User: The target is the DUF982 domain-containing protein from Labrys.

Target sequence: MSTIPFHHPVSFRLGKGRVVVVRSVQEALDFLDNRWPEVGDDLYIAARSACLEALMDPGKAKAARYAFIDALGEAGLEPAFEFGFMAAMANSSRHRMSS

Starting nanobody, numbered sequentially along its chain: QVQLVESGGGLVQAGGSLRLSCAASGSISSFNAMGWYRQAPGKERELVAAIFNTGLAFYADSVKGRFTISRDNAKNTVYLQMNSLKPEDTAVYYCNFLNIIKRPGSIILTGYWGKGTPVTVSS

Here is the predicted structure of the unmutated complex.
């Protein structure tokens, strides 16, 4: 059975500012089951359920992604922007001789 | 090595009921998830219902309130009770048994499919 990708990765900070990137239903479920840092609450339970449903119905991957994002917020895991955009903005400021 | 055998399909009038069964044979003794899928002519195969070994169940919106999935783990058998059948439910129904192997940083899925049992709902 192939990986069920998210249409867009989920990035968030864990611990000492480490950024974790989750790209699929399987990766989200692995994080929920094996690497979740807090005691799960309502949104954790909902995210886990949504990811399990998406394993059986790949058309549900988008819903699983949003449920996973909601659970991250419940756990206080700060979202991270994709570094490409933010890094390009930061590099542009540093490389410009604008004053 | 694992073979899944569906039964219980057939011809039924709209408003009627059918109960599908799917039993696993072979050397594997347990499965994490069991499900029913259907495929009508010219359409993609779609999930109808799934049930996990914990009892957690999921249903397609089109069948909620009409279909009930259940499982008997001792018999490695999944059931689909189909009530209030509509002509739109006409399809070949396939069972699927899934084993989920969790390792650090990885989830491995091994799936087994039945050959299908046709269901025809006449108006």
């Amino acid at each position: 059975m192939s990986t069920i990708p998210f249409h867009h990765p989920v990035s968030f900070r864990l611990g000492k500012g480490r950024v974790v990137v989750v790209r699929s239903v399987q990766e989200a479920l692995d994080f929920l089951d094996n690497r979740w840092p807090e005691v799960g609450d309502d949104l954790y339970i909902a995210a886990r359920s949504a990811c399990l449903e998406a394993l059986m119905d790949p058309g549900k991957a988008k819903a699983a992604r949003y449920a996973f994002i909601d659970a991250l917020g419940e756990a206080g895991l700060e979202p991270a922007f994709e570094f490409g955009f933010m890094a390009a903005m930061a590099n542009s400021s540093r490389h410009r001789m604008s004053s | 090595q694992v073979q899944l055998v569906e039964s219980g399909g057939g011809l039924v009038q709209a408003g009627g009921s059918l109960r599908l069964s799917c039993a696993a044979s072979g050397s594997i003794s347990s499965f994490n998830a069991m499900g029913w899928y259907r495929q009508a002519p010219g359409k993609e195969r779609e999930l109808v219902a799934a049930i996990f070994n914990t009892g957690l169940a999921f249903y397609a919106d089109s069948v909620k309130g009409r279909f009930t999935i259940s499982r008997d783990n001792a018999k490695n058998t999944v059931y689909l009770q189909m009530n209030s059948l509509k002509p739109e439910d006409t399809a070949v129904y396939y069972c699927n048994f899934l084993n989920i192997i969790k390792r650090p940083g990885s989830i491995i899925l091994t799936g087994y499919w039945g050959k299908g049992t046709p269901v025809t709902v006449s108006s």

Advisor: All structures and binding effects here are computational predictions, with no experimental measurements behind them.

User: The first variant combines I107L and G111Q in CDR3. Binder Ile107 rests against target Leu29 and Asp30, while Gly111 has no stable contact. What happens?

Advisor: The pair is expected to help greatly, and this variant becomes the parent sequence. Leu107 sits against target Gln26 and Leu29, and Gln111 reaches target Met1. Binder Lys102 loses its salt bridge to target Asp33 but also escapes the like charge of Arg48. Broader packing may explain the gain, though neither substitution is isolated.

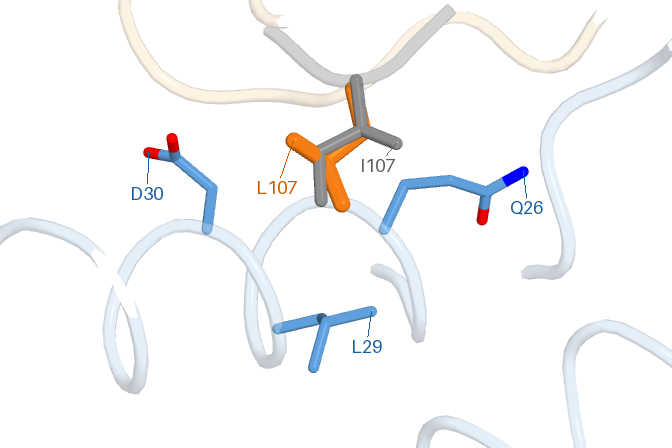
I107L is shown with the old side chain gray, the new one orange, and target Gln26, Leu29 and Asp30 blue. Dashes in these pictures mark polar contacts in a single prediction; the text counts only contacts that most of the models share.

User: What about F52L in CDR2 with L109M in CDR3? Binder Phe52 touches target Leu52 and Met56. Leu109 touches target Met1 and Leu55, with a backbone hydrogen bond to Met1.

Advisor: These are expected to help, and both carry forward. Binder Leu52 meets target Ser49 and Leu52, while Met109 spans target Met1, Gln26 and Leu55, perhaps thanks to its longer, flexible side chain. Elsewhere, binder Leu98 gains target Leu55 and the Ser106 backbone bonds to target Asn34, although binder Leu47 and Phe58 lose some packing.

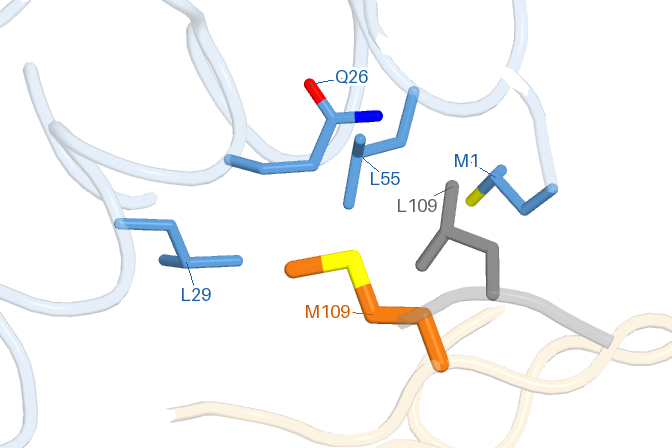
L109M appears beside target Met1, Gln26, Leu29 and Leu55.

User: How do A50V and L52W fare? In CDR2, Ala50 touches target Met56, and binder Leu52 touches target Ser49 and Leu52.

Advisor: They are expected to hurt badly, so the parent sequence stays. No reliable binding arrangement emerges. Enlarging two nearby side chains may crowd the space around target Met56.

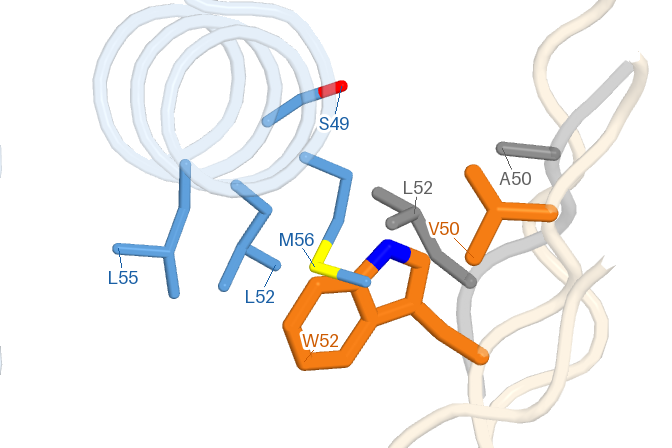
L52W and A50V are drawn with target Ser49, Leu52, Leu55 and Met56.

User: Suppose L52W comes with A57T, at a CDR2 position without any lasting target contact?

Advisor: This too is expected to hurt greatly. Trp52 covers target Leu52, Leu55 and Met56, and Thr57 makes no stable contact. Binder Lys102 regains its salt bridge, but Leu98 loses target Leu55 and Ser106 loses its bond to target Asn34. These mixed changes do not explain so large a setback.

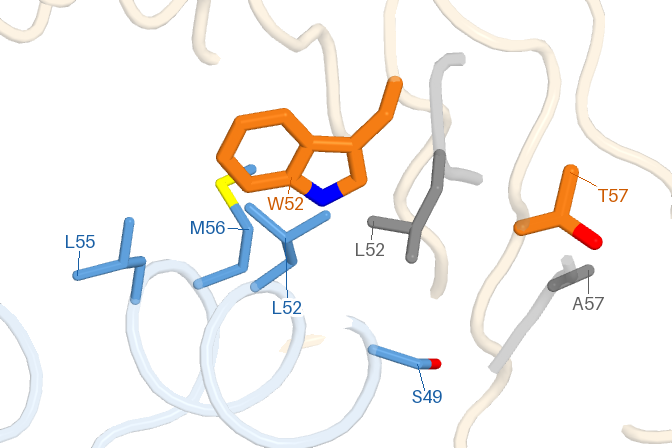
L52W and A57T are shown with target Ser49, Leu52, Leu55 and Met56.

User: And L52W with M34F and T54D? Met34 in CDR1 grazes target Met56, and Thr54 in CDR2 has no regular partner.

Advisor: Together they are expected to help, and all three enter the parent sequence. Trp52 covers the same hydrophobic patch and now also hydrogen bonds to the backbone of target Leu52. Binder Phe31 gains target Leu52, and binder Leu56 gains target Ser49. Phe34 and Asp54 add no contacts themselves, so they may act indirectly, shaping the loops to seat the tryptophan.

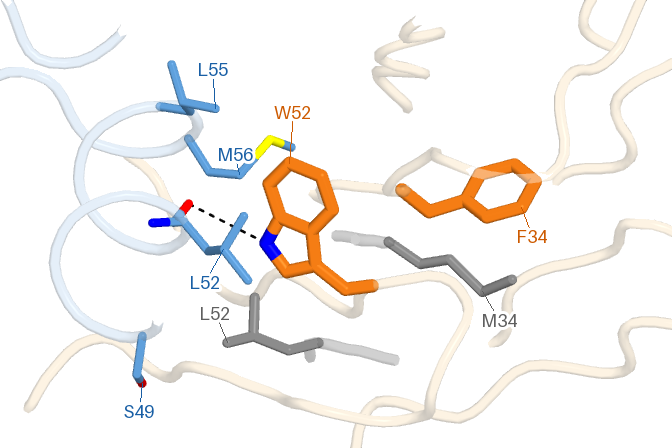
L52W and M34F appear with target Ser49, Leu52, Leu55 and Met56.

User: Next are L56S and L107Y. Binder Leu56 lies against target Ser49, and Leu107 against target Leu29 and Asp30. What changes?

Advisor: Predicted binding is essentially unchanged, and the parent sequence is kept. Tyr107 retains those contacts and hydrogen bonds to target Asp33, while Ser56 only brushes target Leu52. A gain at one site may offset a loss at the other.

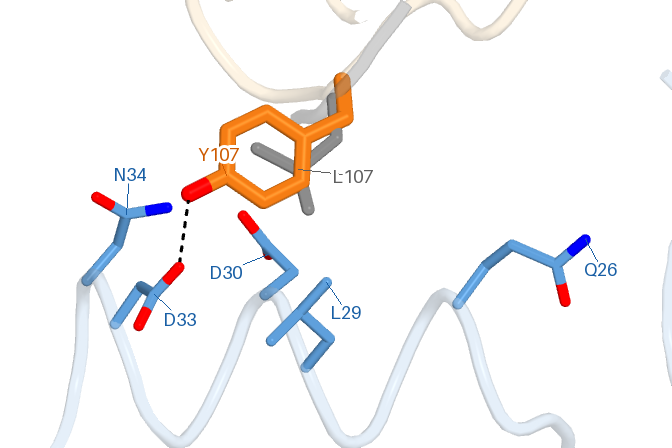
L107Y is drawn near target Gln26, Leu29, Asp30, Asp33 and Asn34.

User: What of F58Y and G105L? Phe58 in CDR2 contacts target Leu52 and Glu53, and Gly105 in CDR3 skims target Asp30 and Asn34.

Advisor: The combination is expected to hurt. Tyr58 keeps that packing and hydrogen bonds to the backbone of target Ser49, but binder Trp52 loses its own bond. Leu105 hardly reaches target Asp30. Accommodating the added hydroxyl may shift the tryptophan.

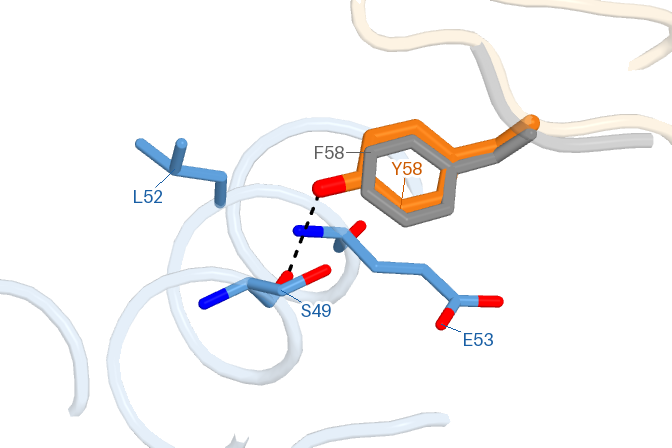
F58Y is shown beside target Ser49, Leu52 and Glu53.

User: How about A50P and S106M? Binder Ala50 touches target Met56, and the Ser106 backbone now hydrogen bonds to target Asp30.

Advisor: They are expected to hurt. Pro50 still touches target Met56, but Met106 lacks the hydrogen bond, and binder Phe58 loses target Leu52. Proline may distort the CDR2 strand, or methionine may displace CDR3.

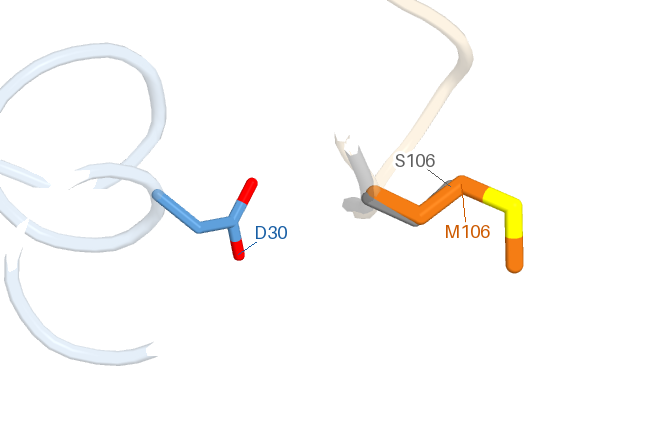
S106M appears next to target Asp30.

User: Consider F34M, F58I and L107I. Binder Phe34 grazes target Met56, Phe58 meets target Leu52 and Glu53, and Leu107 meets target Leu29 and Asp30.

Advisor: This set is expected to hurt severely, and the complex cannot be modelled with confidence. Two substitutions restore starting residues, which casts suspicion on replacing the flat Phe58 ring with branched isoleucine, though the reversions may also undo earlier gains.

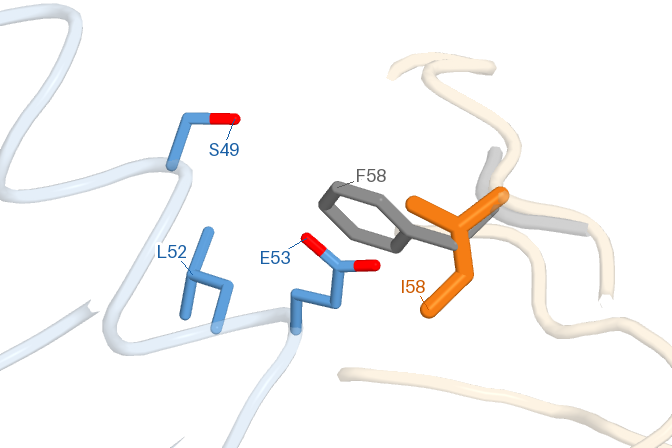
F58I is overlaid on the parent sequence's pose beside target Ser49, Leu52 and Glu53.

User: What do F31E and G105I do? Phe31 in CDR1 leans on target Leu52, and Gly105 lightly touches target Asp30 and Asn34.

Advisor: They are expected to hurt. Glu31 forms a salt bridge with target Arg48 but also sits near negatively charged Asp33, and Ile105 finds no lasting contact. A charge among mixed charges is probably poor compensation for lost hydrophobic packing.

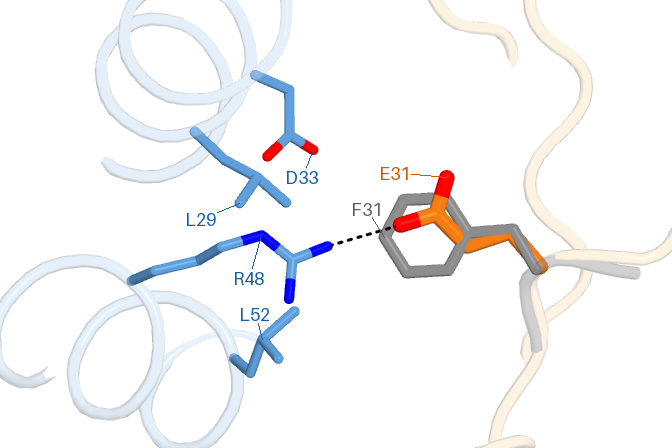
F31E is drawn with target Leu29, Asp33, Arg48 and Leu52.

User: And L56T with L98Y? Binder Leu56 touches target Ser49, while Leu98 in CDR3 nestles among target Met1, Leu55 and Met56.

Advisor: That is expected to hurt a great deal. Tyr98 keeps only target Met56, and Thr56 moves to target Leu52. Binder Leu107 and Met109 also lose some packing, suggesting that the bulky ring fits poorly and disturbs CDR3.

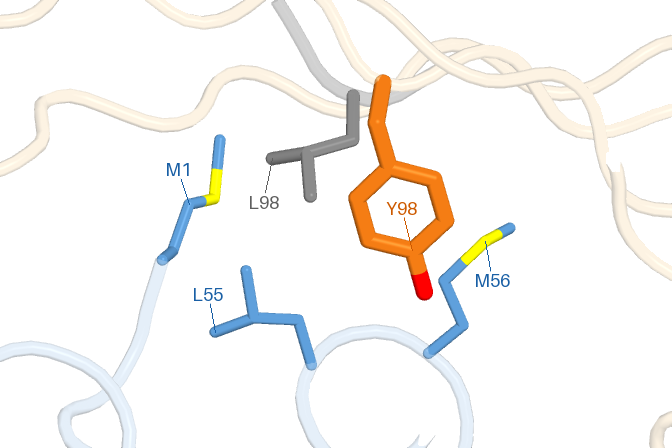
L98Y is shown among target Met1, Leu55 and Met56.

User: What about G35D in CDR1 and N96T in CDR3? Both original residues just brush target Met56.

Advisor: These are expected to hurt greatly, leaving no dependable model of the complex. Aspartate may force bulk and charge into the space beside that hydrophobic methionine, so a light contact need not mean spare room.

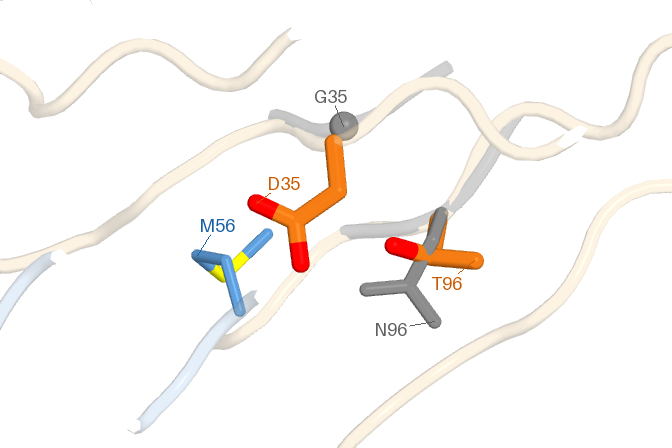
G35D and N96T are superimposed on the parent sequence's pose near target Met56.

User: Take A33L, W52M and N96E. Binder Ala33 contacts target Met56, which Asn96 grazes. Trp52 covers target Leu52, Leu55 and Met56 and bonds to the Leu52 backbone.

Advisor: The trio is expected to hurt badly, and the binder's placement becomes uncertain. Methionine cannot donate tryptophan's hydrogen bond, while the other substitutions may bring crowding and charge to target Met56. Any of these could contribute.

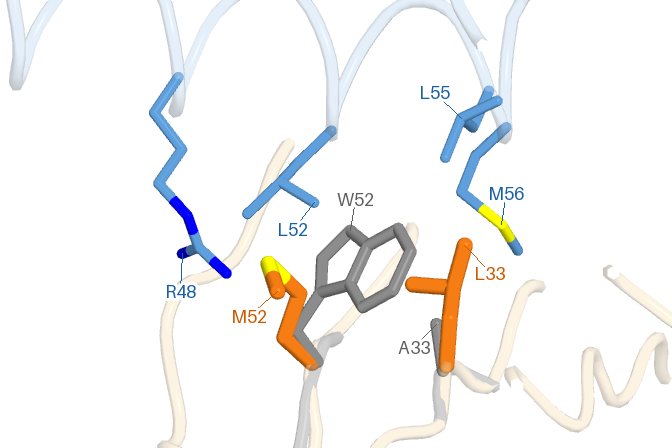
W52M and A33L are overlaid on the parent sequence's pose with target Arg48, Leu52, Leu55 and Met56.

User: How does F58Y fare with I100R? Binder Phe58 rests on target Leu52 and Glu53, and Ile100 in CDR3 skims target Leu55.

Advisor: It is expected to hurt severely, with no trustworthy arrangement to inspect. The earlier Tyr58 variant suffered less, so arginine near hydrophobic target Leu55 may add a penalty.

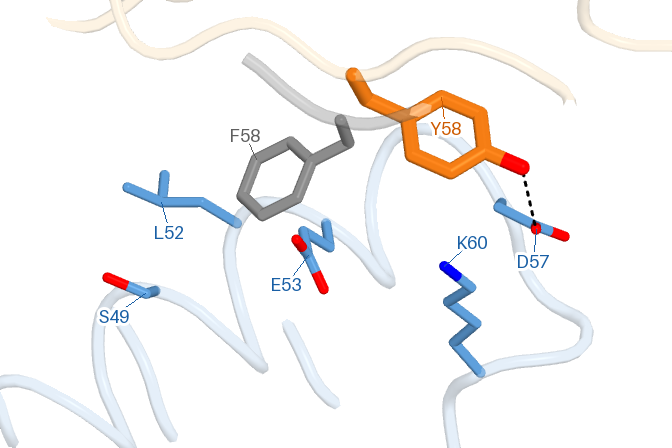
F58Y appears with target Ser49, Leu52, Glu53, Asp57 and Lys60.

User: What about L98H and G105K? Binder Leu98 contacts target Met1, Leu55 and Met56, and Gly105 grazes target Asp30 and Asn34.

Advisor: They are expected to hurt greatly. His98 retains only target Met56, and binder Gln111 loses target Met1. Lys105 makes a backbone hydrogen bond to target Asp30 but approaches positively charged Arg18. Like tyrosine, histidine seems a poor match for the greasy surface that leucine covers.

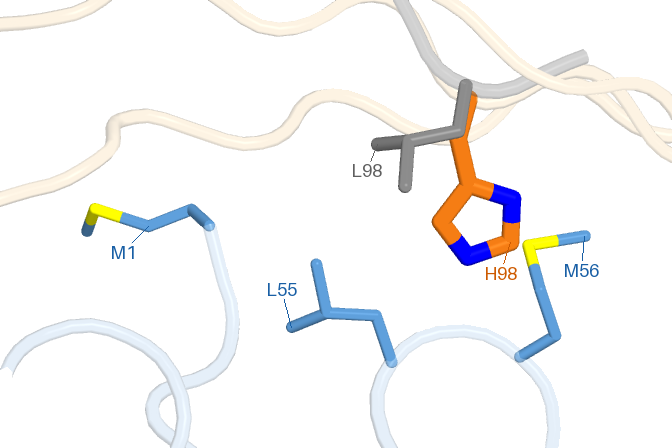
L98H is drawn beside target Met1, Leu55 and Met56.

User: And F31I, F58I and Q111R? Both binder phenylalanines touch target Leu52, Phe58 also touches Glu53, and Gln111 meets target Met1.

Advisor: This variant is expected to hurt badly, and no convincing complex is predicted. Removing both rings plausibly weakens packing around target Leu52, although the arginine's effect cannot be separated.

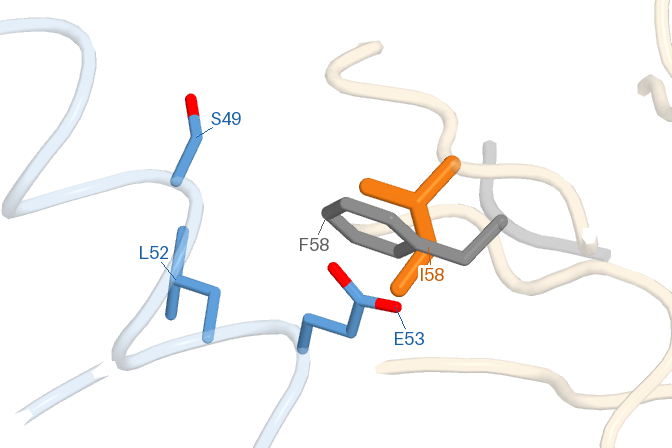
F58I is shown with target Ser49, Leu52 and Glu53.

User: What follows from F58K and G105Y? Binder Phe58 lies against target Leu52 and Glu53, and Gly105 brushes target Asp30 and Asn34.

Advisor: The pair is expected to hurt. Lys58 gains a salt bridge to target Glu53 and a hydrogen bond to Ser49 but leaves Leu52. Binder Trp52 loses its hydrogen bond, and Tyr105 only grazes target Asp30. The new polar contacts apparently cannot make up for these losses.

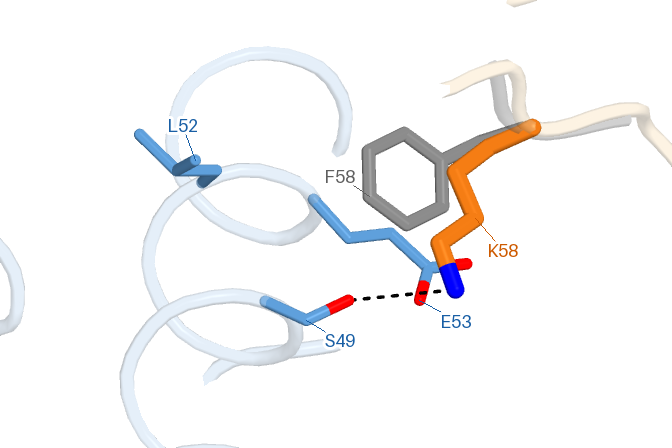
F58K appears beside target Ser49, Leu52 and Glu53.

User: How about W52N with F58Y? Binder Trp52 bonds to target Leu52 and covers it, Leu55 and Met56, while Phe58 meets target Leu52 and Glu53.

Advisor: These are expected to hurt severely, with no reliable placement of the binder. Asparagine can donate a hydrogen bond but is probably too small and polar to cover this patch. Tyr58 may add to the cost.

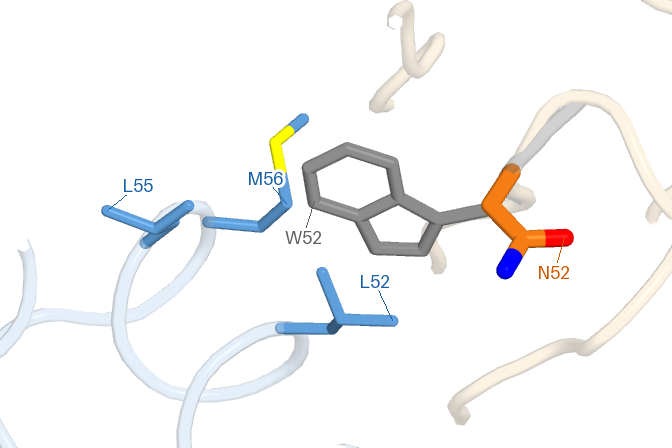
W52N is superimposed on the parent sequence's pose near target Leu52, Leu55 and Met56.

User: What of F31Q and F34G? Binder Phe31 contacts target Leu52, and Phe34 skims target Met56.

Advisor: They are expected to hurt greatly. Gln31 only brushes target Asp33, Arg48 and Leu52, and Gly34 has no stable contact. Beyond the lost packing, glycine may deprive CDR1 of internal support.

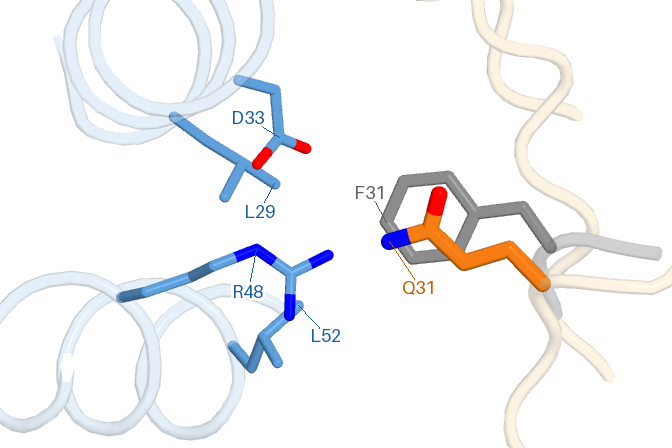
F31Q is drawn with target Leu29, Asp33, Arg48 and Leu52.

User: Which sequence is best overall, and what does this target want?

Advisor: The best carries M34F, F52W, T54D, I107L, L109M and G111Q, which together are expected to help greatly relative to the start.

Its sequence is: QVQLVESGGGLVQAGGSLRLSCAASGSISSFNAFGWYRQAPGKERELVAAIWNDGLAFYADSVKGRFTISRDNAKNTVYLQMNSLKPEDTAVYYCNFLNIIKRPGSLIMTQYWGKGTPVTVSS

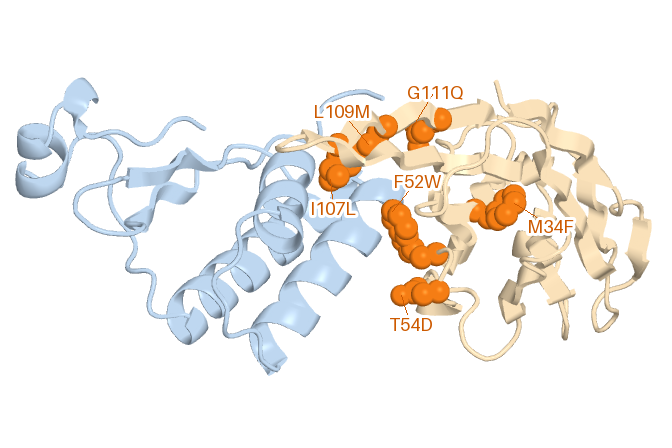
The whole complex shows the target pale blue, the binder pale orange, and side chains that differ from the start as orange spheres.

The predictions favor close hydrophobic packing around target Leu52, Leu55 and Met56. Binder Phe31, Trp52 and Phe58 surround target Leu52 with aromatic rings, though tryptophan is favored only in a setting where it also bonds to the target backbone. Around target Met56, the favored binder keeps small Ala33, Gly35 and Ala50, with framework Leu47 supplying packing and Tyr37 a hydrogen bond.

In CDR3, the predictions favor aliphatic Leu98 against target Met1, Leu55 and Met56, with flexible Met109 and Gln111 also reaching Met1. Binder Ser106 and Leu107 hold the helix at target Leu29 and Asp30, and tyrosine appears tolerated at binder position 107.

They disfavor added bulk or charge at the small positions around target Met56, polar rings at binder position 98, and trading aromatic packing for salt bridges. Every variant replacing binder Gly105 is also expected to hurt. Because the substitutions come in groups, each preference remains an inference.